The binder covers a surface formed by one helix and the neighboring strands and loops of an OmpR/PhoB-type domain-containing protein from Vibrionales. On that helix, an isoleucine and a valine lie among serines and charged side chains.

Target sequence: MNTDSYPVIEGERLEQNEVLEVSGKVIELNTKLIRNLENGYVVGTMPLAYRKIILFMNRHRGQLFSVRQLKSIGWEGERVTNSSVIVAISEIRSILGDGLILTITGEGYVFQP

Starting minibinder, 84 residues: QLSKKQIKVLKKILRDFIKLGEASSEDFKSFFKELKKHAKGGDPNFPGVDEDDVEKIFESVKKDYAANNADDDDDDDDEEEELE

Structure prediction before any mutation:
């Protein structure tokens, strides 16, 4: 196994102030709060693992991530199942809209806003 | 009682399970545990779900997928097509 595929980039870490602005919303690594981009009002929350996943995929827009890779990104060695990842992607889609994350049959997911 | 919207969300999740090769009975049990965790946390997508109902939905999705009804990922069954 080569280290380049494990996880997506070995040693790559999100910045504490990492941010994503998409679908009229602001997602930030350092808070669970989701804010409306235009007025700053809180419109919801997102768990840390989900924020790690979407912020990491945002750094690598258009790249394919397997379920195993996303599990490692979001939970970093916690014992969670592949179901946790698949549900997490569905929840992210529910928050951000269905057209941003693509399921690639047999392979995984791509973030393509 | 699951709404039409909630059933549609569940079907989309279960399609991903199938597309990604995660459709075993062990995967179903794992999925149902995940659903219960979300329901317990008050997630509006997953109110108190009944295992038998979810299993019936899963079997329905597997059957539809095996019939090649899911050969396209663009999901053209928009939630409110009768509005057009």
């Amino acid at each position: 196994m080569n280290t380049d595929s494990y996880p997506v980039i070995e040693g790559e870490r999100l910045e504490q102030n990492e941010v994503l602005e998409v679908s009229g919303k602001v997602i930030e690594l350092n808070t669970k709060l989701i804010r409306n981009l235009e007025n700053g009002y809180v419109v919801g929350t997102m768990p840390l693992a989900y924020r790690k996943i979407i912020l990491f995929m945002n750094r690598h827009r258009g790249q394919l991530f397997s379920v195993r890779q996303l599990k490692s990104i979001g939970w970093e060695g916690e014992r969670v199942t592949n179901s946790s990842v698949i549900v997490a992607i569905s929840e992210i889609r529910s928050i951000l809209g269905d057209g941003l994350i693509l399921t690639i049959t047999g392979e995984g997911y791509v973030f393509q806003p | 009682q699951l709404s039409k919207k909630q059933i549609k969300v569940l079907k989309k999740i279960l399609r991903d399970f199938i597309k990604l090769g995660e459709a075993s009975s062990e995967d179903f049990k794992s999925f149902f545990k995940e659903l219960k965790k979300h329901a317990k946390g008050g997630d509006p997508n997953f109110p108190g779900v009944d295992e038998d109902d979810v299993e019936k939905i899963f079997e329905s999705v597997k059957k539809d997928y095996a019939a090649n009804n899911a050969d396209d990922d663009d999901d053209d069954d928009d939630e409110e097509e009768e509005l057009e």

All structures and outcomes here are computed predictions, plausible but untested by experiment. Each variant makes changes to the template, meaning the best binder so far, and is compared with it.

## Variant 1

In the binder's first helix, F17 rests against target S83 and I86, while loop residue F46 grazes target V87 and E91. What does F17H+F46Y do?

It is predicted to improve binding and becomes the template. H17 keeps the packing and adds a hydrogen bond to target S83, and Y46 forms one to target E91. These may outweigh the hydrogen bonds lost by binder S30 and F31, though neither change is tested alone.

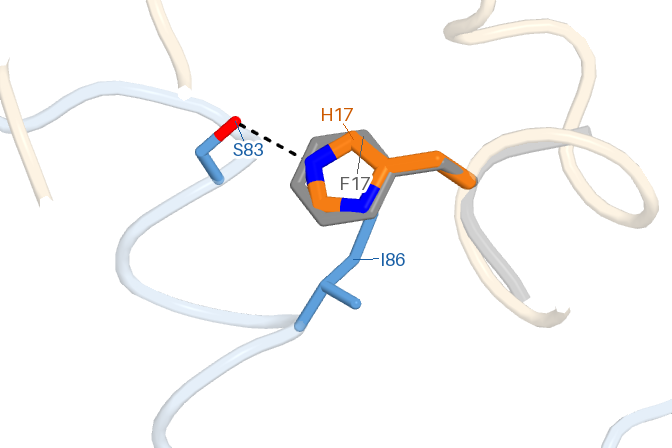
F17H beside target S83 and I86, with the old side chain gray, the new one orange and target residues blue. Here and below, any dashes link polar atoms that lie close in one sampled model; the description keeps to bonds found in a majority of the models.

## Variant 2

Binder L20 nestles among target I86, T103, G108 and Y109, and loop residue E22 hydrogen-bonds to target N82. How does L20F+E22P fare?

The calculation strongly disfavors it and finds no reliable bound arrangement. Phenylalanine may crowd the leucine's niche, and proline cannot supply glutamate's hydrogen bond.

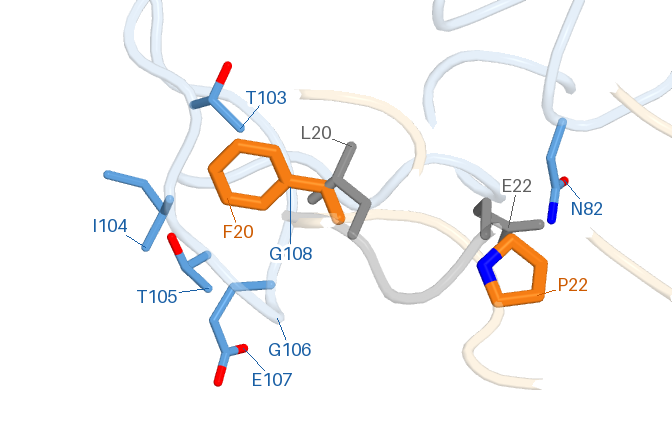
L20F+E22P overlaid on the template's pose, near target N82 and T103 through G108.

## Variant 3

Binder I13 touches target S90, while E34, in the second helix, and Y46 hydrogen-bond to target S84 and E91, respectively. What follows from I13W+E34H+Y46R?

The predicted effect is strongly negative, leaving the binder's placement uncertain. Tryptophan's bulk or disruption of either hydrogen bond could be responsible.

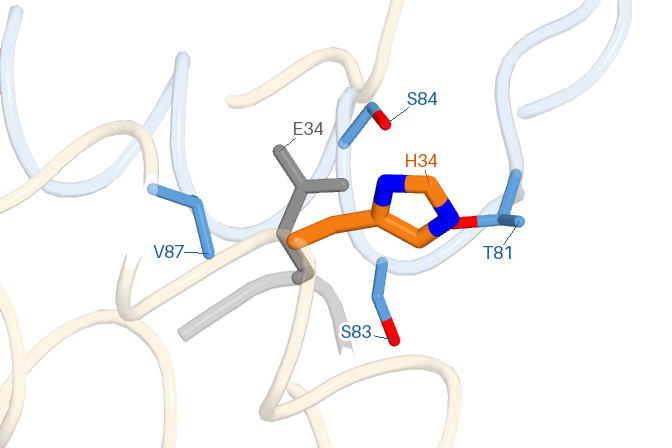
E34H overlaid on the template's pose, near target S83, S84 and V87.

## Variant 4

Binder D16 forms a salt bridge with target R93 and hydrogen bonds with T103 and Y109; binder E34 bonds to target S84. What happens with D16F+E34Q?

Binding is predicted to weaken greatly, and no dependable complex emerges. Phenylalanine cannot reproduce aspartate's polar network, a likely cause, although E34Q may contribute.

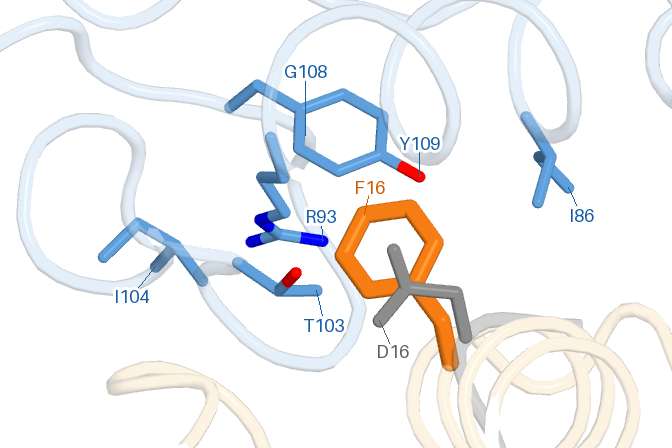
D16F overlaid on the template's pose, near target R93, T103 and Y109.

## Variant 5

Binder K19 lies along target T103 and T105, its backbone bonded to that of G106, and binder E22 contacts target N82 and I86. Does K19R+E22D matter?

Although it preserves both charges, it is predicted to impair binding severely. R19 adds hydrogen bonds to target T105 and the T103 backbone, while D22 holds target N82 but loses I86. Aspartate's shorter reach may be part of the cost.

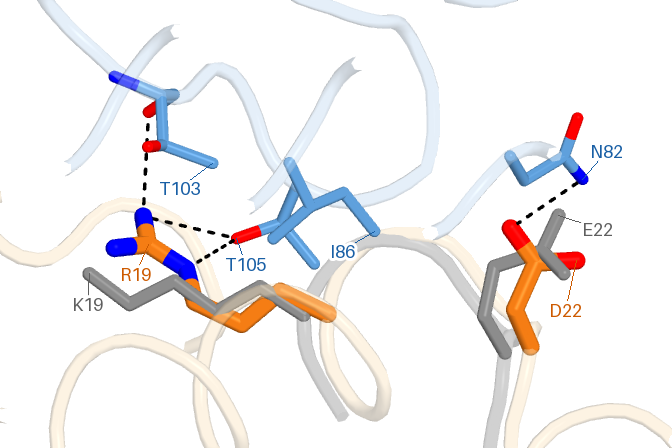
K19R+E22D with target N82, I86, T103 and T105.

## Variant 6

Binder K19 leans on target T103 and T105, and second-helix H38 skims target Y50 and V87. What is the effect of K19F+H38V?

The pair is heavily disfavored by the calculation. F19 retains lysine's contacts, V38 makes no lasting ones, and binder E34 slips off target S83. These modest shifts do not readily explain the large drop.

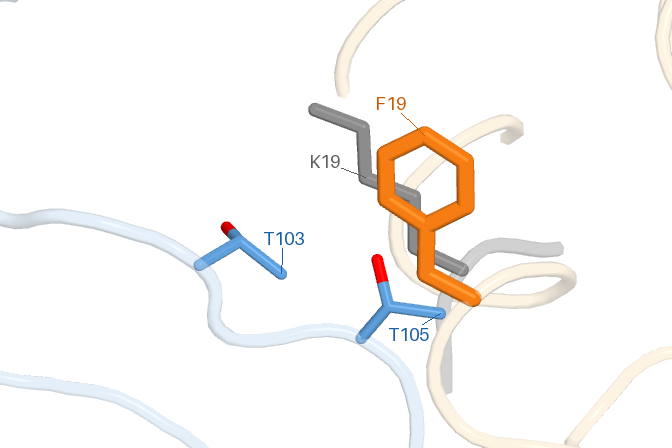
K19F with target T103 and T105.

## Variant 7

Binder I13 meets target S90, and binder E34 contacts target S83 and S84. How does I13V+E34T compare?

The calculation favors it, making it the template. V13 fits against target I86, V87 and S90, T34 against V87, and binder H38 and N45 gain contacts with target E91. The smaller side chains may let both helices settle onto the hydrophobic patch.

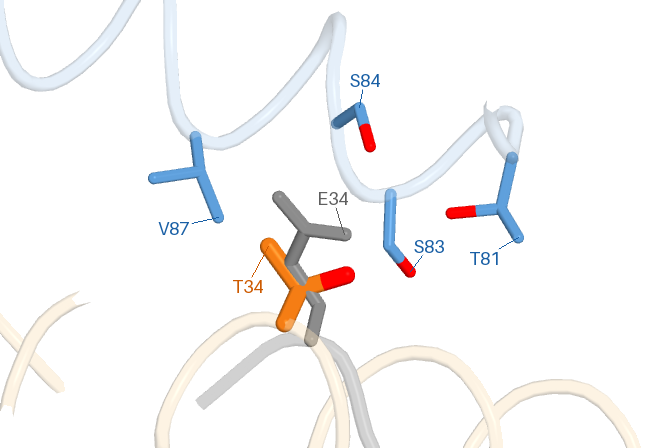
E34T with target T81, S83, S84 and V87.

## Variant 8

Binder K19 contacts target T103, T105 and G106, and second-helix F31 covers target V87. What comes of K19N+F31E?

Predicted binding weakens sharply, with no trustworthy placement. A charge beside valine may be costly, as may shortening residue 19.

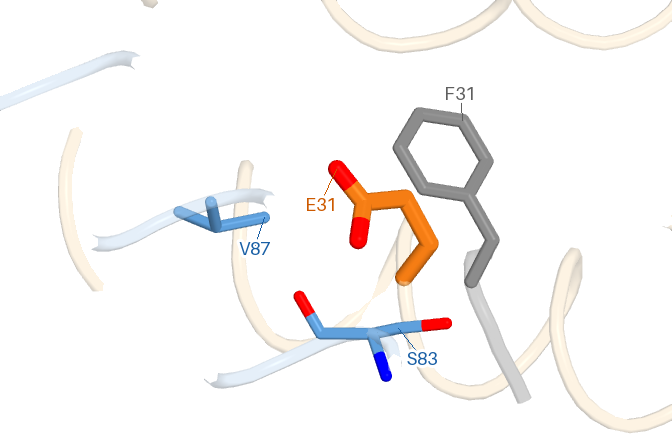
F31E with target S83 and V87.

## Variant 9

Binder V13 sits on target I86, V87 and S90, while binder S30 and N45 hydrogen-bond to target T81 and E91, respectively. What does V13R+S30N+N45D bring?

It has a large negative predicted effect, and the binding geometry is unresolved. Arginine may fit poorly on the hydrophobic patch, and D45 could repel target E91.

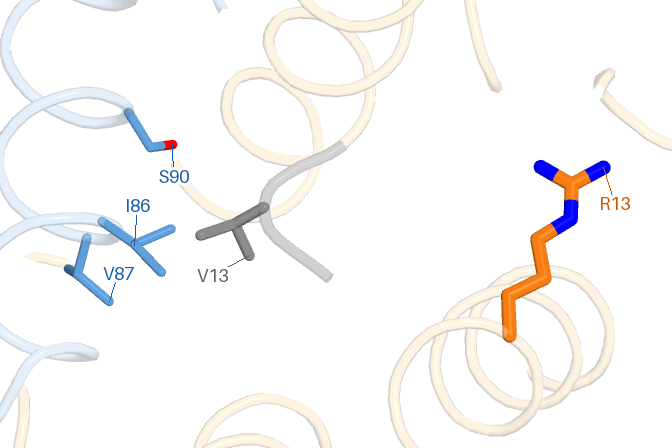
V13R overlaid on the template's pose, near target I86, V87 and S90.

## Variant 10

Binder V13 spans target I86, V87 and S90, whereas loop residue D71 only brushes target T105. How does V13M+D71L turn out?

It is predicted to impair binding. M13 loses target I86 and L71 has no stable partner, although binder Y46 gains contacts with target E91. Methionine may match the patch less well than compact valine.

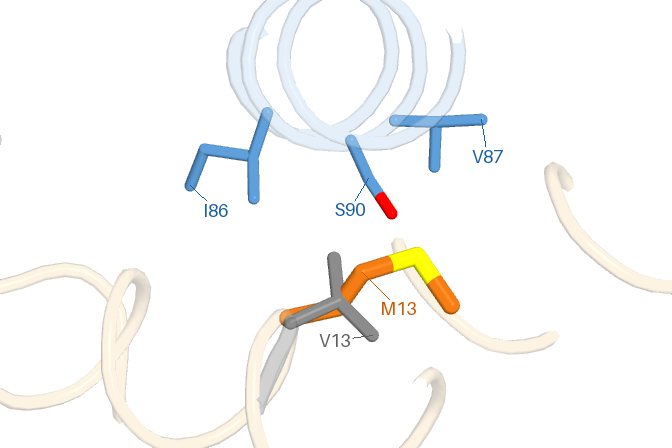
V13M with target I86, V87 and S90.

## Variant 11

One helical turn from V13 and its target partners I86, V87 and S90, binder V9 scarcely reaches S90. What about V9F+V13L?

The calculation disfavors it by a wide margin. L13 loses target S90, F9 makes only glancing contact, and binder F31, H38 and N45 all lose interactions. The added bulk may shift the binder.

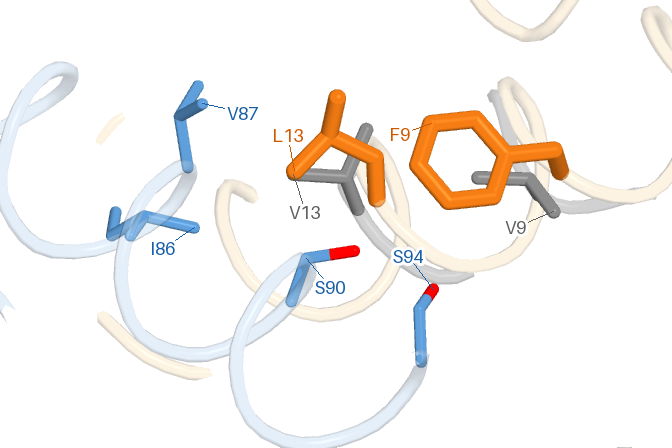
V9F+V13L with target I86, V87, S90 and S94.

## Variant 12

Binder T34 rests on target V87, and loop residue D43 lies near the like-charged target E91. Where does T34S+D43I lead?

Binding is predicted to weaken substantially. I43 meets target S90, but S34 makes little contact and binder V13 loses its packing. That loss may outweigh any relief of charge repulsion.

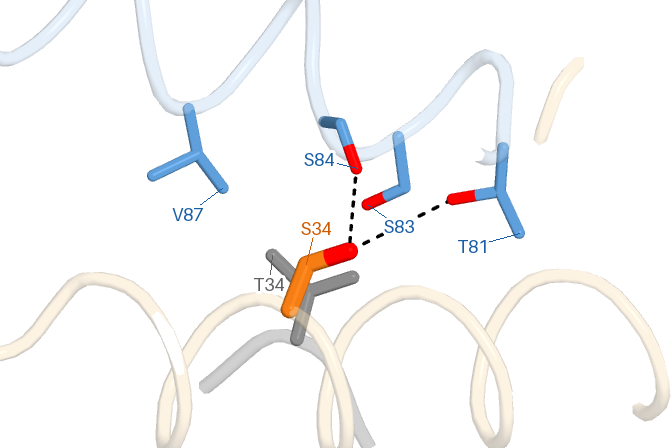
T34S with target T81, S83, S84 and V87.

## Variant 13

With binder F31 against target V87 and binder D43 close to target E91, what does F31N+D43S do?

The predicted effect is strongly negative. N31 hardly reaches the target, S43 makes no sustained contact, and binder V13 loses its packing. The phenyl ring may help seat the helices, though D43S could also be responsible.

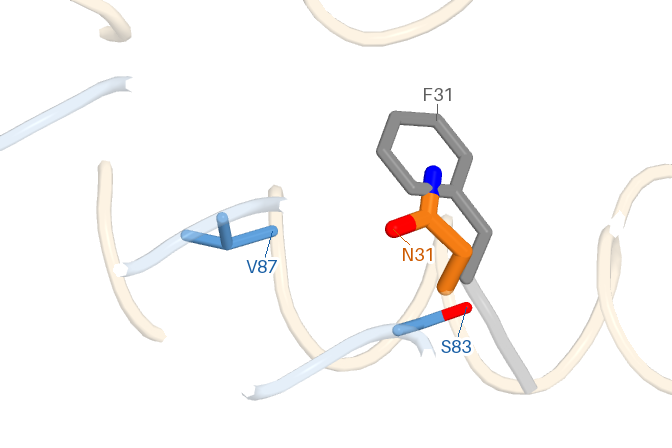
F31N with target S83 and V87.

## Variant 14

Binder F31, T34 and H38 all touch target V87, with H38 also contacting target Y50 and E91. How does F31L+T34M+H38K fare?

It is disfavored by the calculation. L31 moves to target S83, M34 covers S83, S84 and V87, and K38 gains a salt bridge with E91 but lacks the Y50 hydrogen bond. Binder V13 loses its packing, perhaps outweighing the gains.

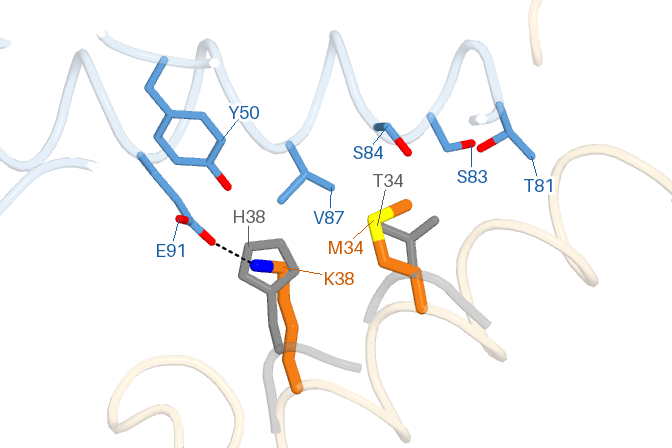
T34M+H38K with target Y50, S83, S84, V87 and E91.

## Variant 15

Binder H17 hydrogen-bonds to target S83, and binder K19 lies across target T103 and T105. What results from H17M+K19H?

It is predicted to impair binding greatly. M17 keeps only target I86, while H19 hydrogen-bonds to target T105. Binder V13 also loses its packing, which, with the missing histidine bond to target S83, may explain the drop.

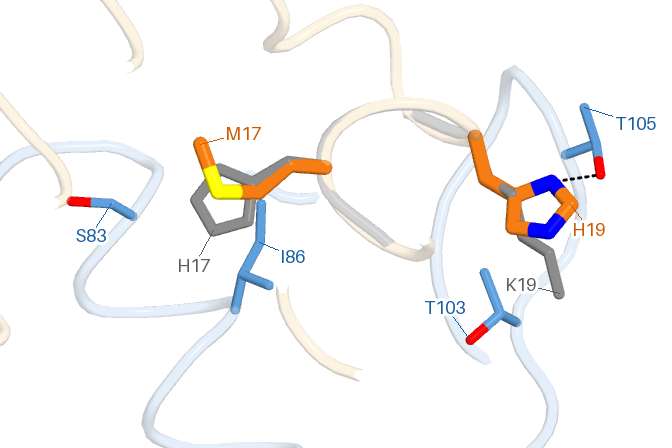
H17M+K19H with target S83, I86, T103 and T105.

## Variant 16

Binder K12 forms a salt bridge with target D98, T34 touches target V87, and loop residue D72 has no regular partner. What is the effect of K12R+T34E+D72A?

It is predicted to strengthen binding and becomes the template. R12 keeps the salt bridge and lies against target D98 and R93, despite the latter's like charge. E34 recovers its hydrogen bond to target S84 while touching V87, and A72 remains unengaged. The new contacts plausibly help, but no change is isolated.

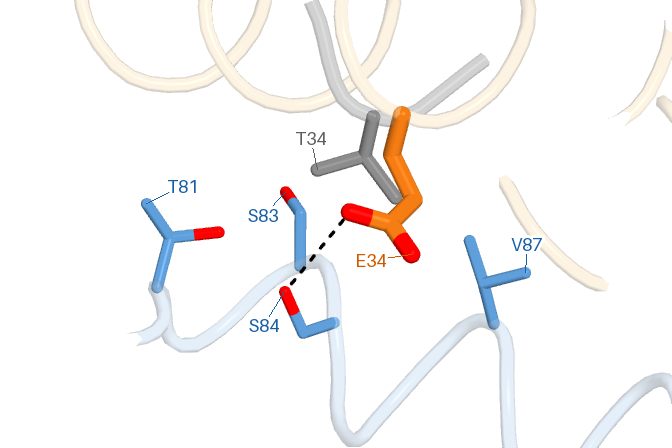
T34E with target T81, S83, S84 and V87.

## What the target wants

Variant 16 is the best overall, with predicted binding far better than the start. It carries K12R+I13V+F17H+F46Y+D72A, position 34 having returned to glutamate.

Final sequence: QLSKKQIKVLKRVLRDHIKLGEASSEDFKSFFKELKKHAKGGDPNYPGVDEDDVEKIFESVKKDYAANNADADDDDDDEEEELE

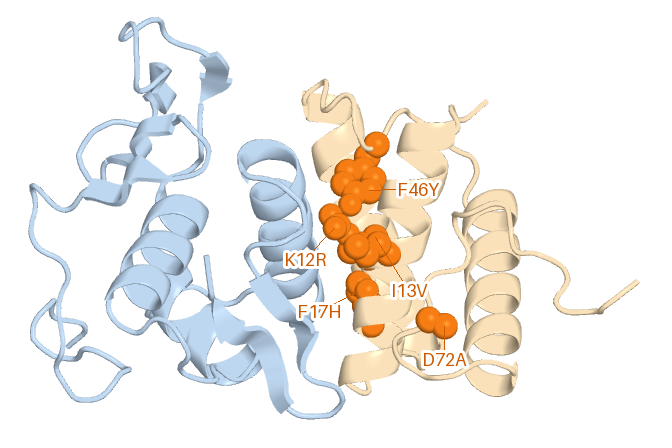
The final complex, target pale blue and binder pale orange, with side chains that differ from the start as orange spheres.

Because changes always come in groups, preferences at single positions are inferences. On the binder's first helix, the predictions favor a compact valine at 13 against target I86, V87 and S90, and aspartate at 16 for target R93, T103 and Y109. Around these, they favor arginine at 12 for target D98, histidine at 17 for target S83, and lysine at 19 and leucine at 20 along the target's strands.

Elsewhere, the predictions favor glutamates at 22 and 34 to reach target N82 and S84, phenylalanine at 31 over target V87, histidine at 38 for target Y50, and neutral hydrogen-bonding side chains at 45 and 46. They argue against larger residues at 13, polar ones at 31, stripping the polar network from 16, and combinations that gain contacts elsewhere while lifting binder V13 off the target's hydrophobic patch.